Side-chain changes in a nanobody against Peptidase E

Target, bacterial Peptidase E: MAEATQDQRTIFAMGGGGFSMEPDNLALDQYILALTKQERPKVCFLPTASGDAEEYIQRFHTSLETLGTEHSHLSLTRYNQPDPHRHLLDQDVIYVGGGNSFQMLLVWRAHGIHETLRQAWEEGIILCGISAGSLCWFSGSITDSWGHPLQVLDDGLGFLPDSHCPHYDGEPERQEIYEESIASGVLPPGVAVEDSCGVLYRGTQFVESVCSVPGKSSYRVTADGQKAQKTPIPTRTLPRLTPEAARPATK

Starting nanobody, numbered sequentially along its chain: DVQLVESGGGLVQAGGSLRLSCAASGFTLSDYFVFWGRQAPGKGREWVSGILWDGDITYYADSVKGRFTISRDNAKNTLYLQMNNLKPEDTALYYCARVDGGESSLSYWGQGTQVTVSS

Predicted starting complex, target first:
């Protein structure tokens, strides 16, 4: 039987990029939408990590309107959705923004959002995100939620058993602490993802690494005795997509 | 300027109680997620208790649940942590913190107030 090959559970984790960091190159966002096989995917933004920041929410809506989606957001601070759990379960994509990972997970757990996200994933709704919204799907990561020095976050949602490090090319401290955490066994082996890259999982299986900027990459990081070993993952460069090029043609 | 000033720490025997205060200035507490964290010698920072914007939803780490109570007085713009049945493992520098809004994960931290629980 082909039961394992029909796993519809999908996570796309970006180290950085998308509309959040690359407003003039929507290639990663388009990659996400293409996973849905829908002409006008329903995409709901979770801005929780940013404290539901208004400007961030508006940038999401601008970019996803340009891409031709049915876009919405869920503000837990404003209760803008009367049935937030039902709203999340009606989507094709749940897109999680960056910000403070620690605060986001606490708020989600208090509102049961984490249980609804697991149900969404099990039902084949595409889960994705950047930064905090990238690492939350994994068992653990490195976080700046506490400022510096960076600390291990070891209570991620754990949908994926790997650890994950977004923004891998952003700070030397982040690379050092992530690699040391894997070498010591504090974090399990996982994937480090540079800005402008994303990694796709089907079920719990890694599928591919893609990037919006040539030369950006992802790495598998494992323990090798008392040290970490990082191995580059072949990363496919996506065609650049400007907002002008993304807009539907008009007559 | 944003400031968070903790007070109320001290030396207490095991089983005792303390009440910590965190006076906030430069912002309104009820507009943000705020929390108490602590750092014991030789350990990383850990969260202790948090309170949501309107004060009705509270969070506690498993290690303090049932013994600690977070509260807020909006008129005084002050966060409190009532700590009962203190144990030696509660010995730490206690901070209050505010999570910034926006895409940045920056937080503001107070200087902390020392709590030392003797056996």
């Amino acid at each position: 039987m082909a039961e394992a090959t029909q796993d519809q559970r999908t996570i796309f984790a970006m180290g950085g990029g998308g509309f959040s960091m690359e407003p003039d190159n929507l290639a990663l966002d388009q990659y996400i939408l293409a996973l849905t096989k829908q002409e006008r995917p329903k995409v709901c933004f979770l801005p929780t990590a940013s404290g539901d920041a208004e400007e961030y929410i508006q940038r999401f809506h601008t970019s996803l309107e340009t891409l031709g989606t049915e876009h919405s957001h869920l503000s837990l601070t404003r209760y803008n959705q009367p049935d937030p759990h039902r709203h999340l379960l009606d989507q094709d994509v749940i897109y999680v923004g960056g910000g403070n990972s620690f605060q986001m997970l606490l708020v989600w757990r208090a509102h049961g959002i984490h249980e609804t996200l697991r149900q969404a994933w099990e039902e084949g709704i595409i889960l994705c995100g950047i930064s905090a919204g990238s690492l939350c799907w994994f068992s653990g990561s490195i976080t700046d939620s506490w400022g510096h020095p960076l600390q291990v976050l070891d209570d991620g949602l754990g949908f994926l058993p790997d650890s994950h490090c977004p923004h891998y090319d952003g700070e030397p401290e982040r690379q050092e602490i992530y690699e040391e955490s894997i070498a010591s066994g504090v974090l399990p082996p996982g994937v480090a993802v540079e800005d402008s890259c994303g990694v796709l999982y089907r079920g719990t299986q890694f599928v591919e690494s893609v990037c919006s900027v040539p030369g950006k990459s992802s790495y598998r990081v494992t323990a090798d005795g008392q040290k970490a070993q990082k191995t580059p993952i072949p990363t496919r460069t996506l065609p650049r997509l400007t907002p002008e090029a993304a807009r539907p043609a008009t007559k | 300027d944003v400031q968070l000033v903790e007070s109320g720490g001290g030396l207490v025997q095991a089983g005792g109680s303390l009440r910590l205060s965190c006076a906030a200035s430069g912002f309104t507490l009820s507009d943000y997620f705020v929390f108490w964290g602590r750092q014991a010698p030789g350990k990383g920072r850990e969260w202790v208790s948090g309170i949501l914007w309107d004060g009705d939803i509270t969070y506690y780490a498993d290690s303090v649940k049932g013994r600690f109570t977070i509260s807020r007085d909006n008129a005084k713009n002050t966060l409190y942590l009532q700590m009962n049945n203190l144990k030696p493992e509660d010995t730490a520098l206690y901070y209050c913190a505010r999570v910034d809004g926006g895409e940045s994960s920056l937080s503001y931290w107070g200087q902390g107030t020392q709590v030392t629980v003797s056996s």

None of these binders was made or assayed; all structures and binding effects are predictions.

Variant 1. Phe35→Arg changed a CDR1 residue that only grazed the target's Trp146. The binder was predicted to fall far short of the running best, here the starting design, and the change was dropped. No reliable pose emerged, so contacts could not explain the loss. A charged side chain may have been hard to accommodate at this aromatic site.

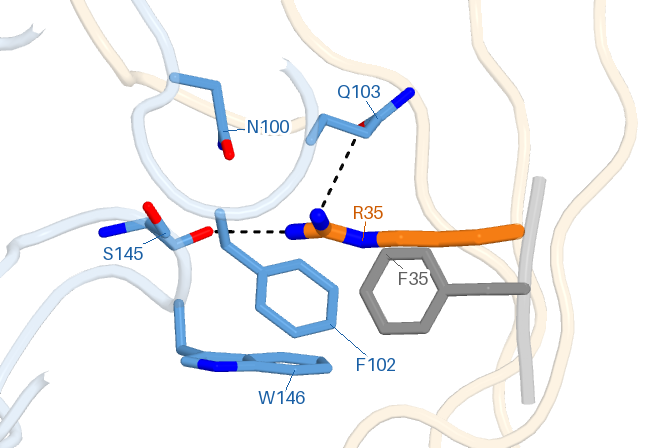
Phe35→Arg, with the old side chain gray, the new one orange and target residues, including Phe102 and Trp146, blue. Only one of the repeated predictions is pictured each time, with dashes for its possible hydrogen bonds; the description keeps to bonds found in a majority of the models.

Variant 2. Ser105→Thr added a methyl group to a CDR3 residue that packed against and hydrogen-bonded to the target's Asn100 and Asp144. Modelled binding stayed about the same, and serine was retained. Threonine lost the Asn100 contacts but touched target Gly99 and still bonded to Asp144, suggesting that either hydroxyl suited this carboxylate.

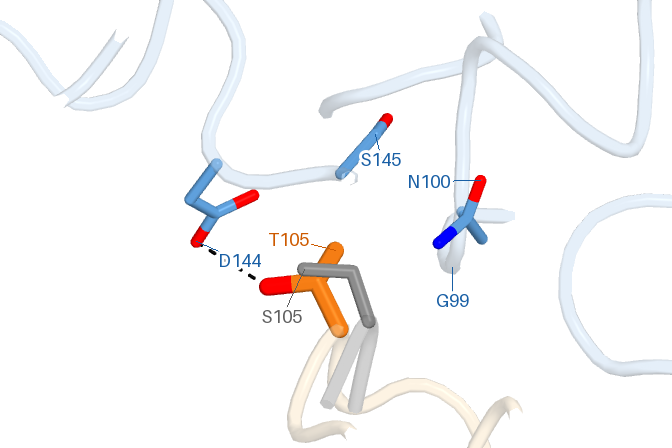
Ser105→Thr beside target Gly99, Asn100 and Asp144.

Variant 3. Trp53→Asn in CDR2 came with Gly102→Tyr in CDR3. The tryptophan had rested on target Thr77, and the glycine had shared a backbone hydrogen bond with target Ser50. The pair was a predicted gain for binding and became the running best. Asn53 made only light contact, while Tyr102 packed against the target's Tyr56 and Arg59 and hydrogen-bonded to the latter. Binder Glu103 gave up its contacts with both, including a salt bridge, and binder Val99 and Gly101 engaged Ser50. The rearranged loop plausibly helped, although neither change was isolated.

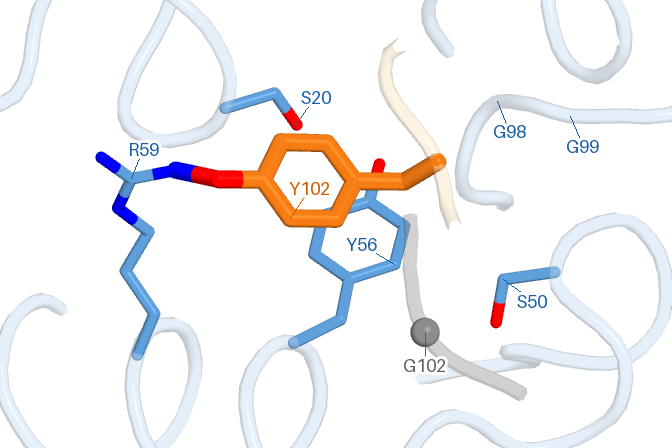
Gly102→Tyr near target Ser50, Tyr56 and Arg59, with the old binder laid onto the new pose.

Variant 4. Asp54→Gly removed a CDR2 side chain that had no lasting contact with the target. This binder was expected to stick about as well as the running best, and aspartate stayed. Glycine made no steady contact either. Binder Val99 and Gly101 lost their contacts with target Ser50, as did binder Trp109 with target Trp146, apparently at little cost.

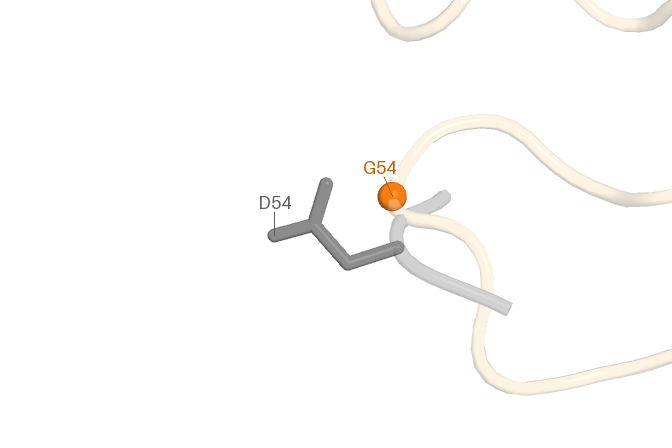
Asp54→Gly, with the old binder laid onto the new pose and no target residue close enough to draw.

Variant 5. Phe33→Tyr added a hydroxyl to a CDR1 ring lying against Gln103 and Val107 in a target helix. The binder roughly matched the running best in predicted binding, so phenylalanine remained. Tyrosine kept both contacts, reached the target's Thr48, Gly51 and Thr77, and hydrogen-bonded to its Asp52. The new bond may merely have repaid the cost of taking polar groups out of water.

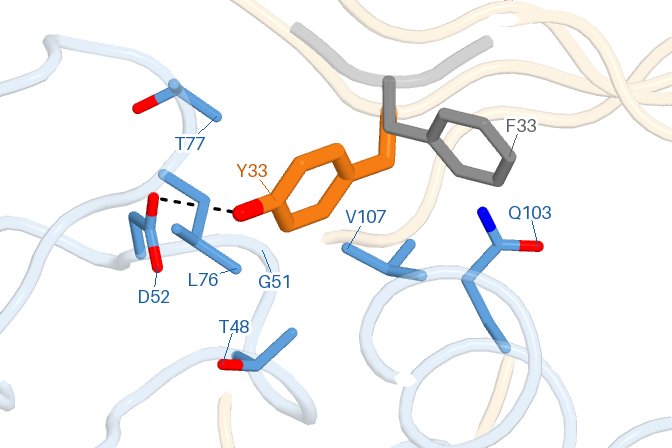
Phe33→Tyr among target Asp52, Thr77, Gln103 and Val107.

Variant 6. Asp31→Thr removed a CDR1 negative charge that brushed target Arg78. The model left the interface about as strong as before, and the change was not kept. Threonine only skimmed target Thr77 and Arg78, which suggested that the charge had contributed little.

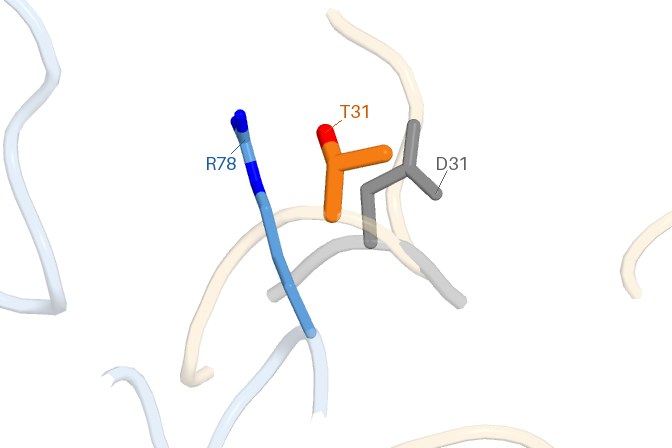
Asp31→Thr beside target Arg78.

Variant 7. Leu52→Ile and Asn53→Trp altered neighbours in CDR2. Leucine had packed against target His111, and asparagine had lightly touched target Leu76, Thr77 and Tyr79. The pair made little predicted difference to binding and was set aside. Tryptophan packed against all four residues and hydrogen-bonded to Tyr79 and the Leu76 backbone, while isoleucine made only glancing contacts. The effects may have cancelled, or both may have been small.

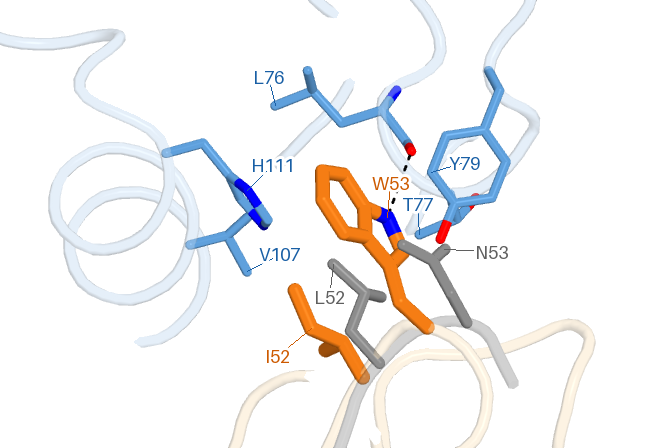
Leu52→Ile and Asn53→Trp near target Leu76, Thr77, Tyr79 and His111.

Variant 8. Phe33→Ser replaced the ring that lay against target Gln103 and Val107. This binder was predicted to stick less well than the running best and was discarded. Serine scarcely reached Gln103, and binder Gly101 lost its bond to target Ser50. Since variant 4 had tolerated losing that bond, the missing aromatic packing was the likelier cause.

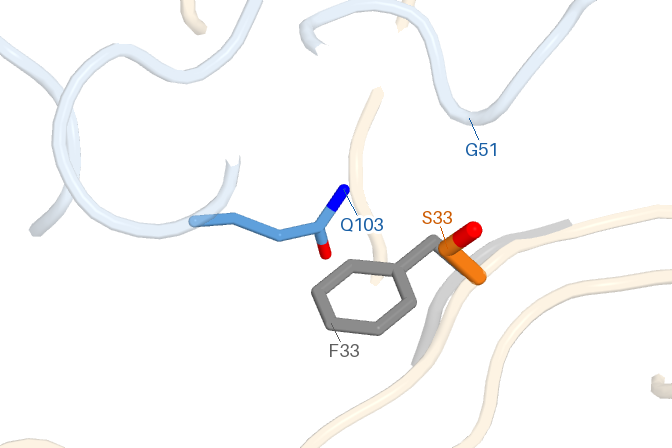
Phe33→Ser near target Gly51 and Gln103, with the old binder laid onto the new pose.

Variant 9. Tyr102→Arg and Leu106→Tyr both fell in CDR3. Tyr102 had engaged target Tyr56 and Arg59, whereas Leu106 had just brushed target Gly147. The binder was computed to underperform the running best, and neither change was kept. Arg102 only grazed target Gly98 and Gly99, Tyr106 packed against target Ser145 and Trp146, and binder Glu103 returned to Tyr56 and Arg59. Trading a ring for a positive charge near Arg59 may have hurt, but Tyr106 could also have been responsible.

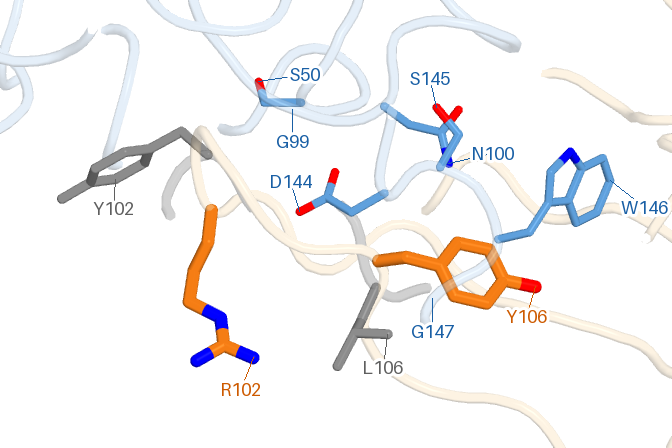
Tyr102→Arg and Leu106→Tyr near target Gly99, Ser145 and Trp146.

Variant 10. Val99→Asp placed a carboxylate where CDR3 packed against target Ser50, Asn100 and Gln103. The modelled interface weakened, so valine stayed. Aspartate hydrogen-bonded to Asn100 and Gln103 but packed only against Asn100, and binder Gly101 again lost its bond to Ser50. The new bonds probably could not repay the lost packing and the cost of stripping water from a charge.

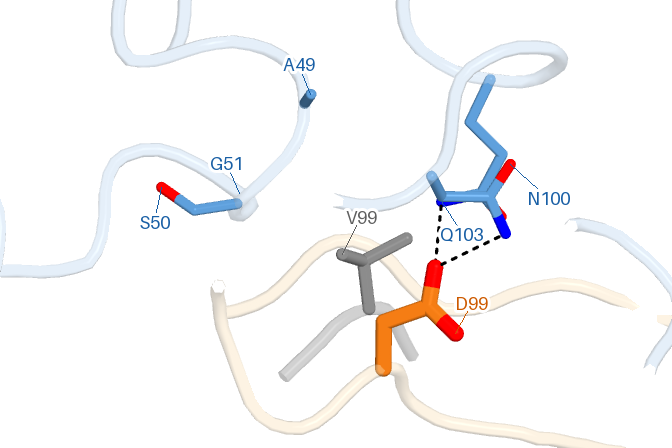
Val99→Asp among target Ser50, Asn100 and Gln103.

Variant 11. Phe33→Gln was combined with Ser104→Thr in CDR3. The ring had covered target Gln103 and Val107, and the serine had grazed target Gly99. Together they were a predicted loss for binding and were dropped. Gln33 touched target Gly51 and Thr77 and hydrogen-bonded to Gln103 but left Val107, while Thr104 stayed peripheral. Binder Val99 and Gly101 also lost contacts. Removal of the ring was the likely cause, in keeping with variant 8, though it was not isolated here.

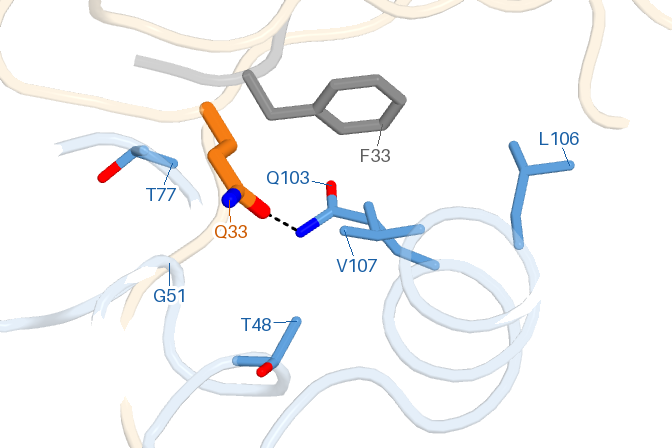
Phe33→Gln among target Gly51, Thr77, Gln103 and Val107.

Variant 12. Val99→Ser and Gly101→Leu changed the valine that packed against target Ser50, Asn100 and Gln103 and the glycine bonded to the Ser50 backbone. This binder was expected to hold the target less tightly than the running best and was discarded. The pose shifted, with Ser99 hydrogen-bonding to Asn100 and Gln103 and Leu101 making only faint contacts. Lost valine packing, a loop less able to bend without glycine, or both could have been responsible.

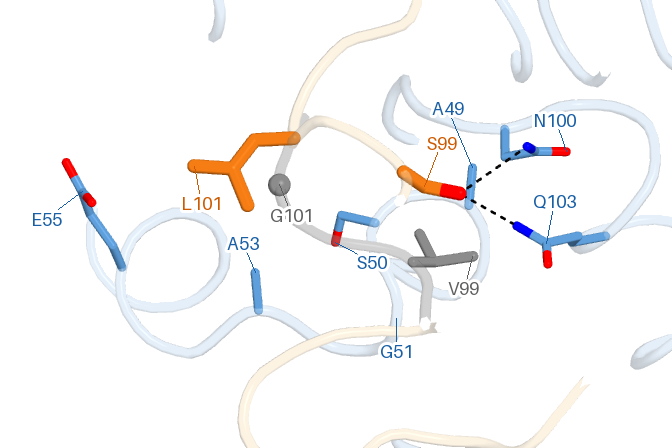
Val99→Ser and Gly101→Leu near target Ser50, Asn100 and Gln103.

Variant 13. Ile57→Leu moved the branch of a CDR2 side chain that skimmed target Tyr79, Ala110 and His111. The binder was predicted to roughly equal the running best, and isoleucine remained. Leucine settled against His111 and binder Leu52 against target Thr77, while binder Gly101 lost its backbone bond. These were apparently minor adjustments.

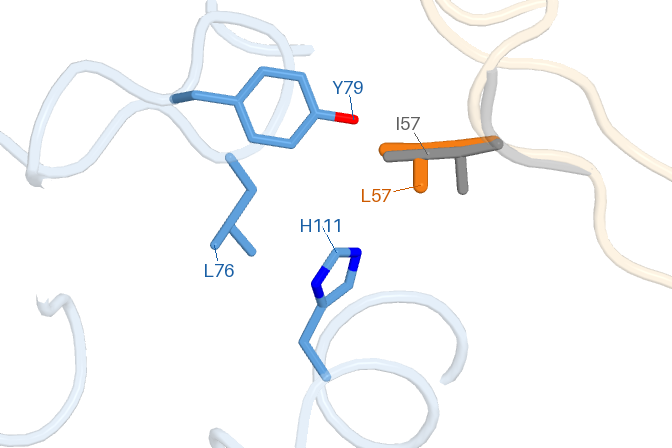
Ile57→Leu near target Tyr79 and His111, with the old binder laid onto the new pose.

Variant 14. Tyr102→His put a smaller ring in place of the one touching target Tyr56 and Arg59. Computed binding was essentially unchanged, and tyrosine was retained. Histidine lost Arg59 but kept Tyr56 and formed a backbone hydrogen bond with target Gly99. A ring against Tyr56 thus seemed to matter more than the bond to Arg59.

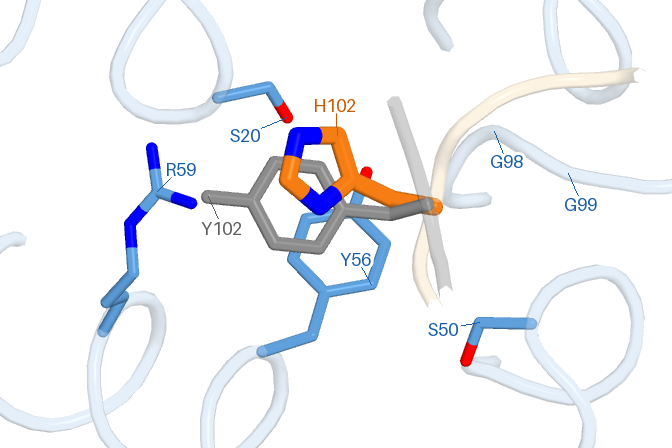
Tyr102→His near target Tyr56, Arg59 and Gly99.

Variant 15. Tyr59→Leu changed a CDR2 residue resting on the target's helical Leu106 and Ala110. It was a predicted gain for binding and was carried forward. Leucine kept the same partners, and binder Phe33 gained packing against target Leu76. A smaller aliphatic side chain may have fitted this nonpolar patch more closely.

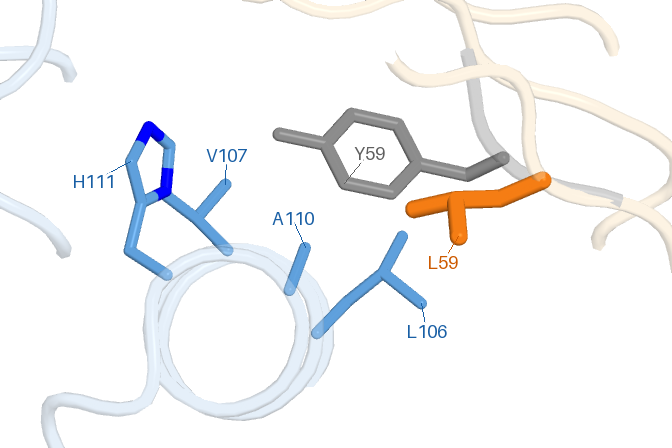
Tyr59→Leu beside target Leu106 and Ala110.

Variant 16. Ser104→Gln lengthened the CDR3 residue that grazed target Gly99. This binder was predicted to stick better than the running best and replaced it. Glutamine made no steady target contact, and binder Trp109 lost its packing against target Trp146, so the contacts did not explain the gain.

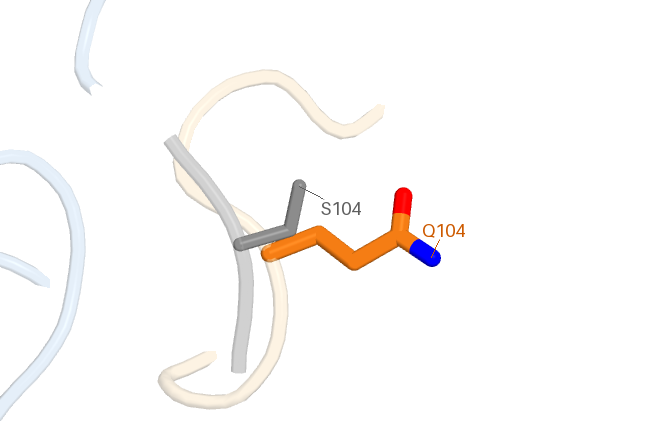
Ser104→Gln, with no target residue close enough to draw.

The best design overall carried Trp53→Asn, Tyr59→Leu, Gly102→Tyr and Ser104→Gln. It had a confidently modelled interface and was predicted to bind far better than the starting design.

Final sequence: DVQLVESGGGLVQAGGSLRLSCAASGFTLSDYFVFWGRQAPGKGREWVSGILNDGDITLYADSVKGRFTISRDNAKNTLYLQMNNLKPEDTALYYCARVDGYEQSLSYWGQGTQVTVSS

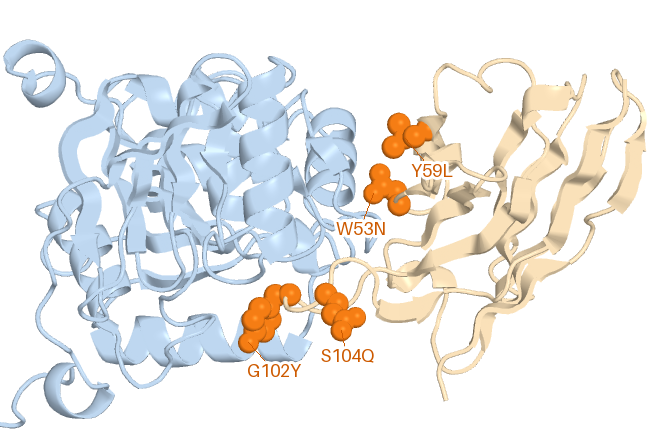
The final complex, with the target pale blue, the binder pale orange and side chains that differ from the start as orange spheres.

The predictions favored a binder that covered the target helix from Phe102 to His111 with largely nonpolar side chains. They preferred an aromatic ring at binder position 33 and leucine over tyrosine at 59, and accepted either isoleucine or leucine at 57. The framework also took part, although it was never varied: binder Trp47 lay against target Phe102, Leu106 and Trp146, and binder Arg45 bonded to the Trp146 backbone.

In CDR3, the predictions favored valine at 99, glycine at 101 beside target Ser50, and tyrosine or histidine at 102 against target Tyr56, though the evidence for the last two positions rested largely on paired changes. Serine or threonine at 105 suited target Asp144, and glutamine at 104 helped for no evident reason. The choices to avoid were arginine at 35, nonaromatic polar residues at 33, and aspartate or possibly serine at 99. Against this target, hydrogen bonds gained at the expense of nonpolar packing did not improve predicted binding.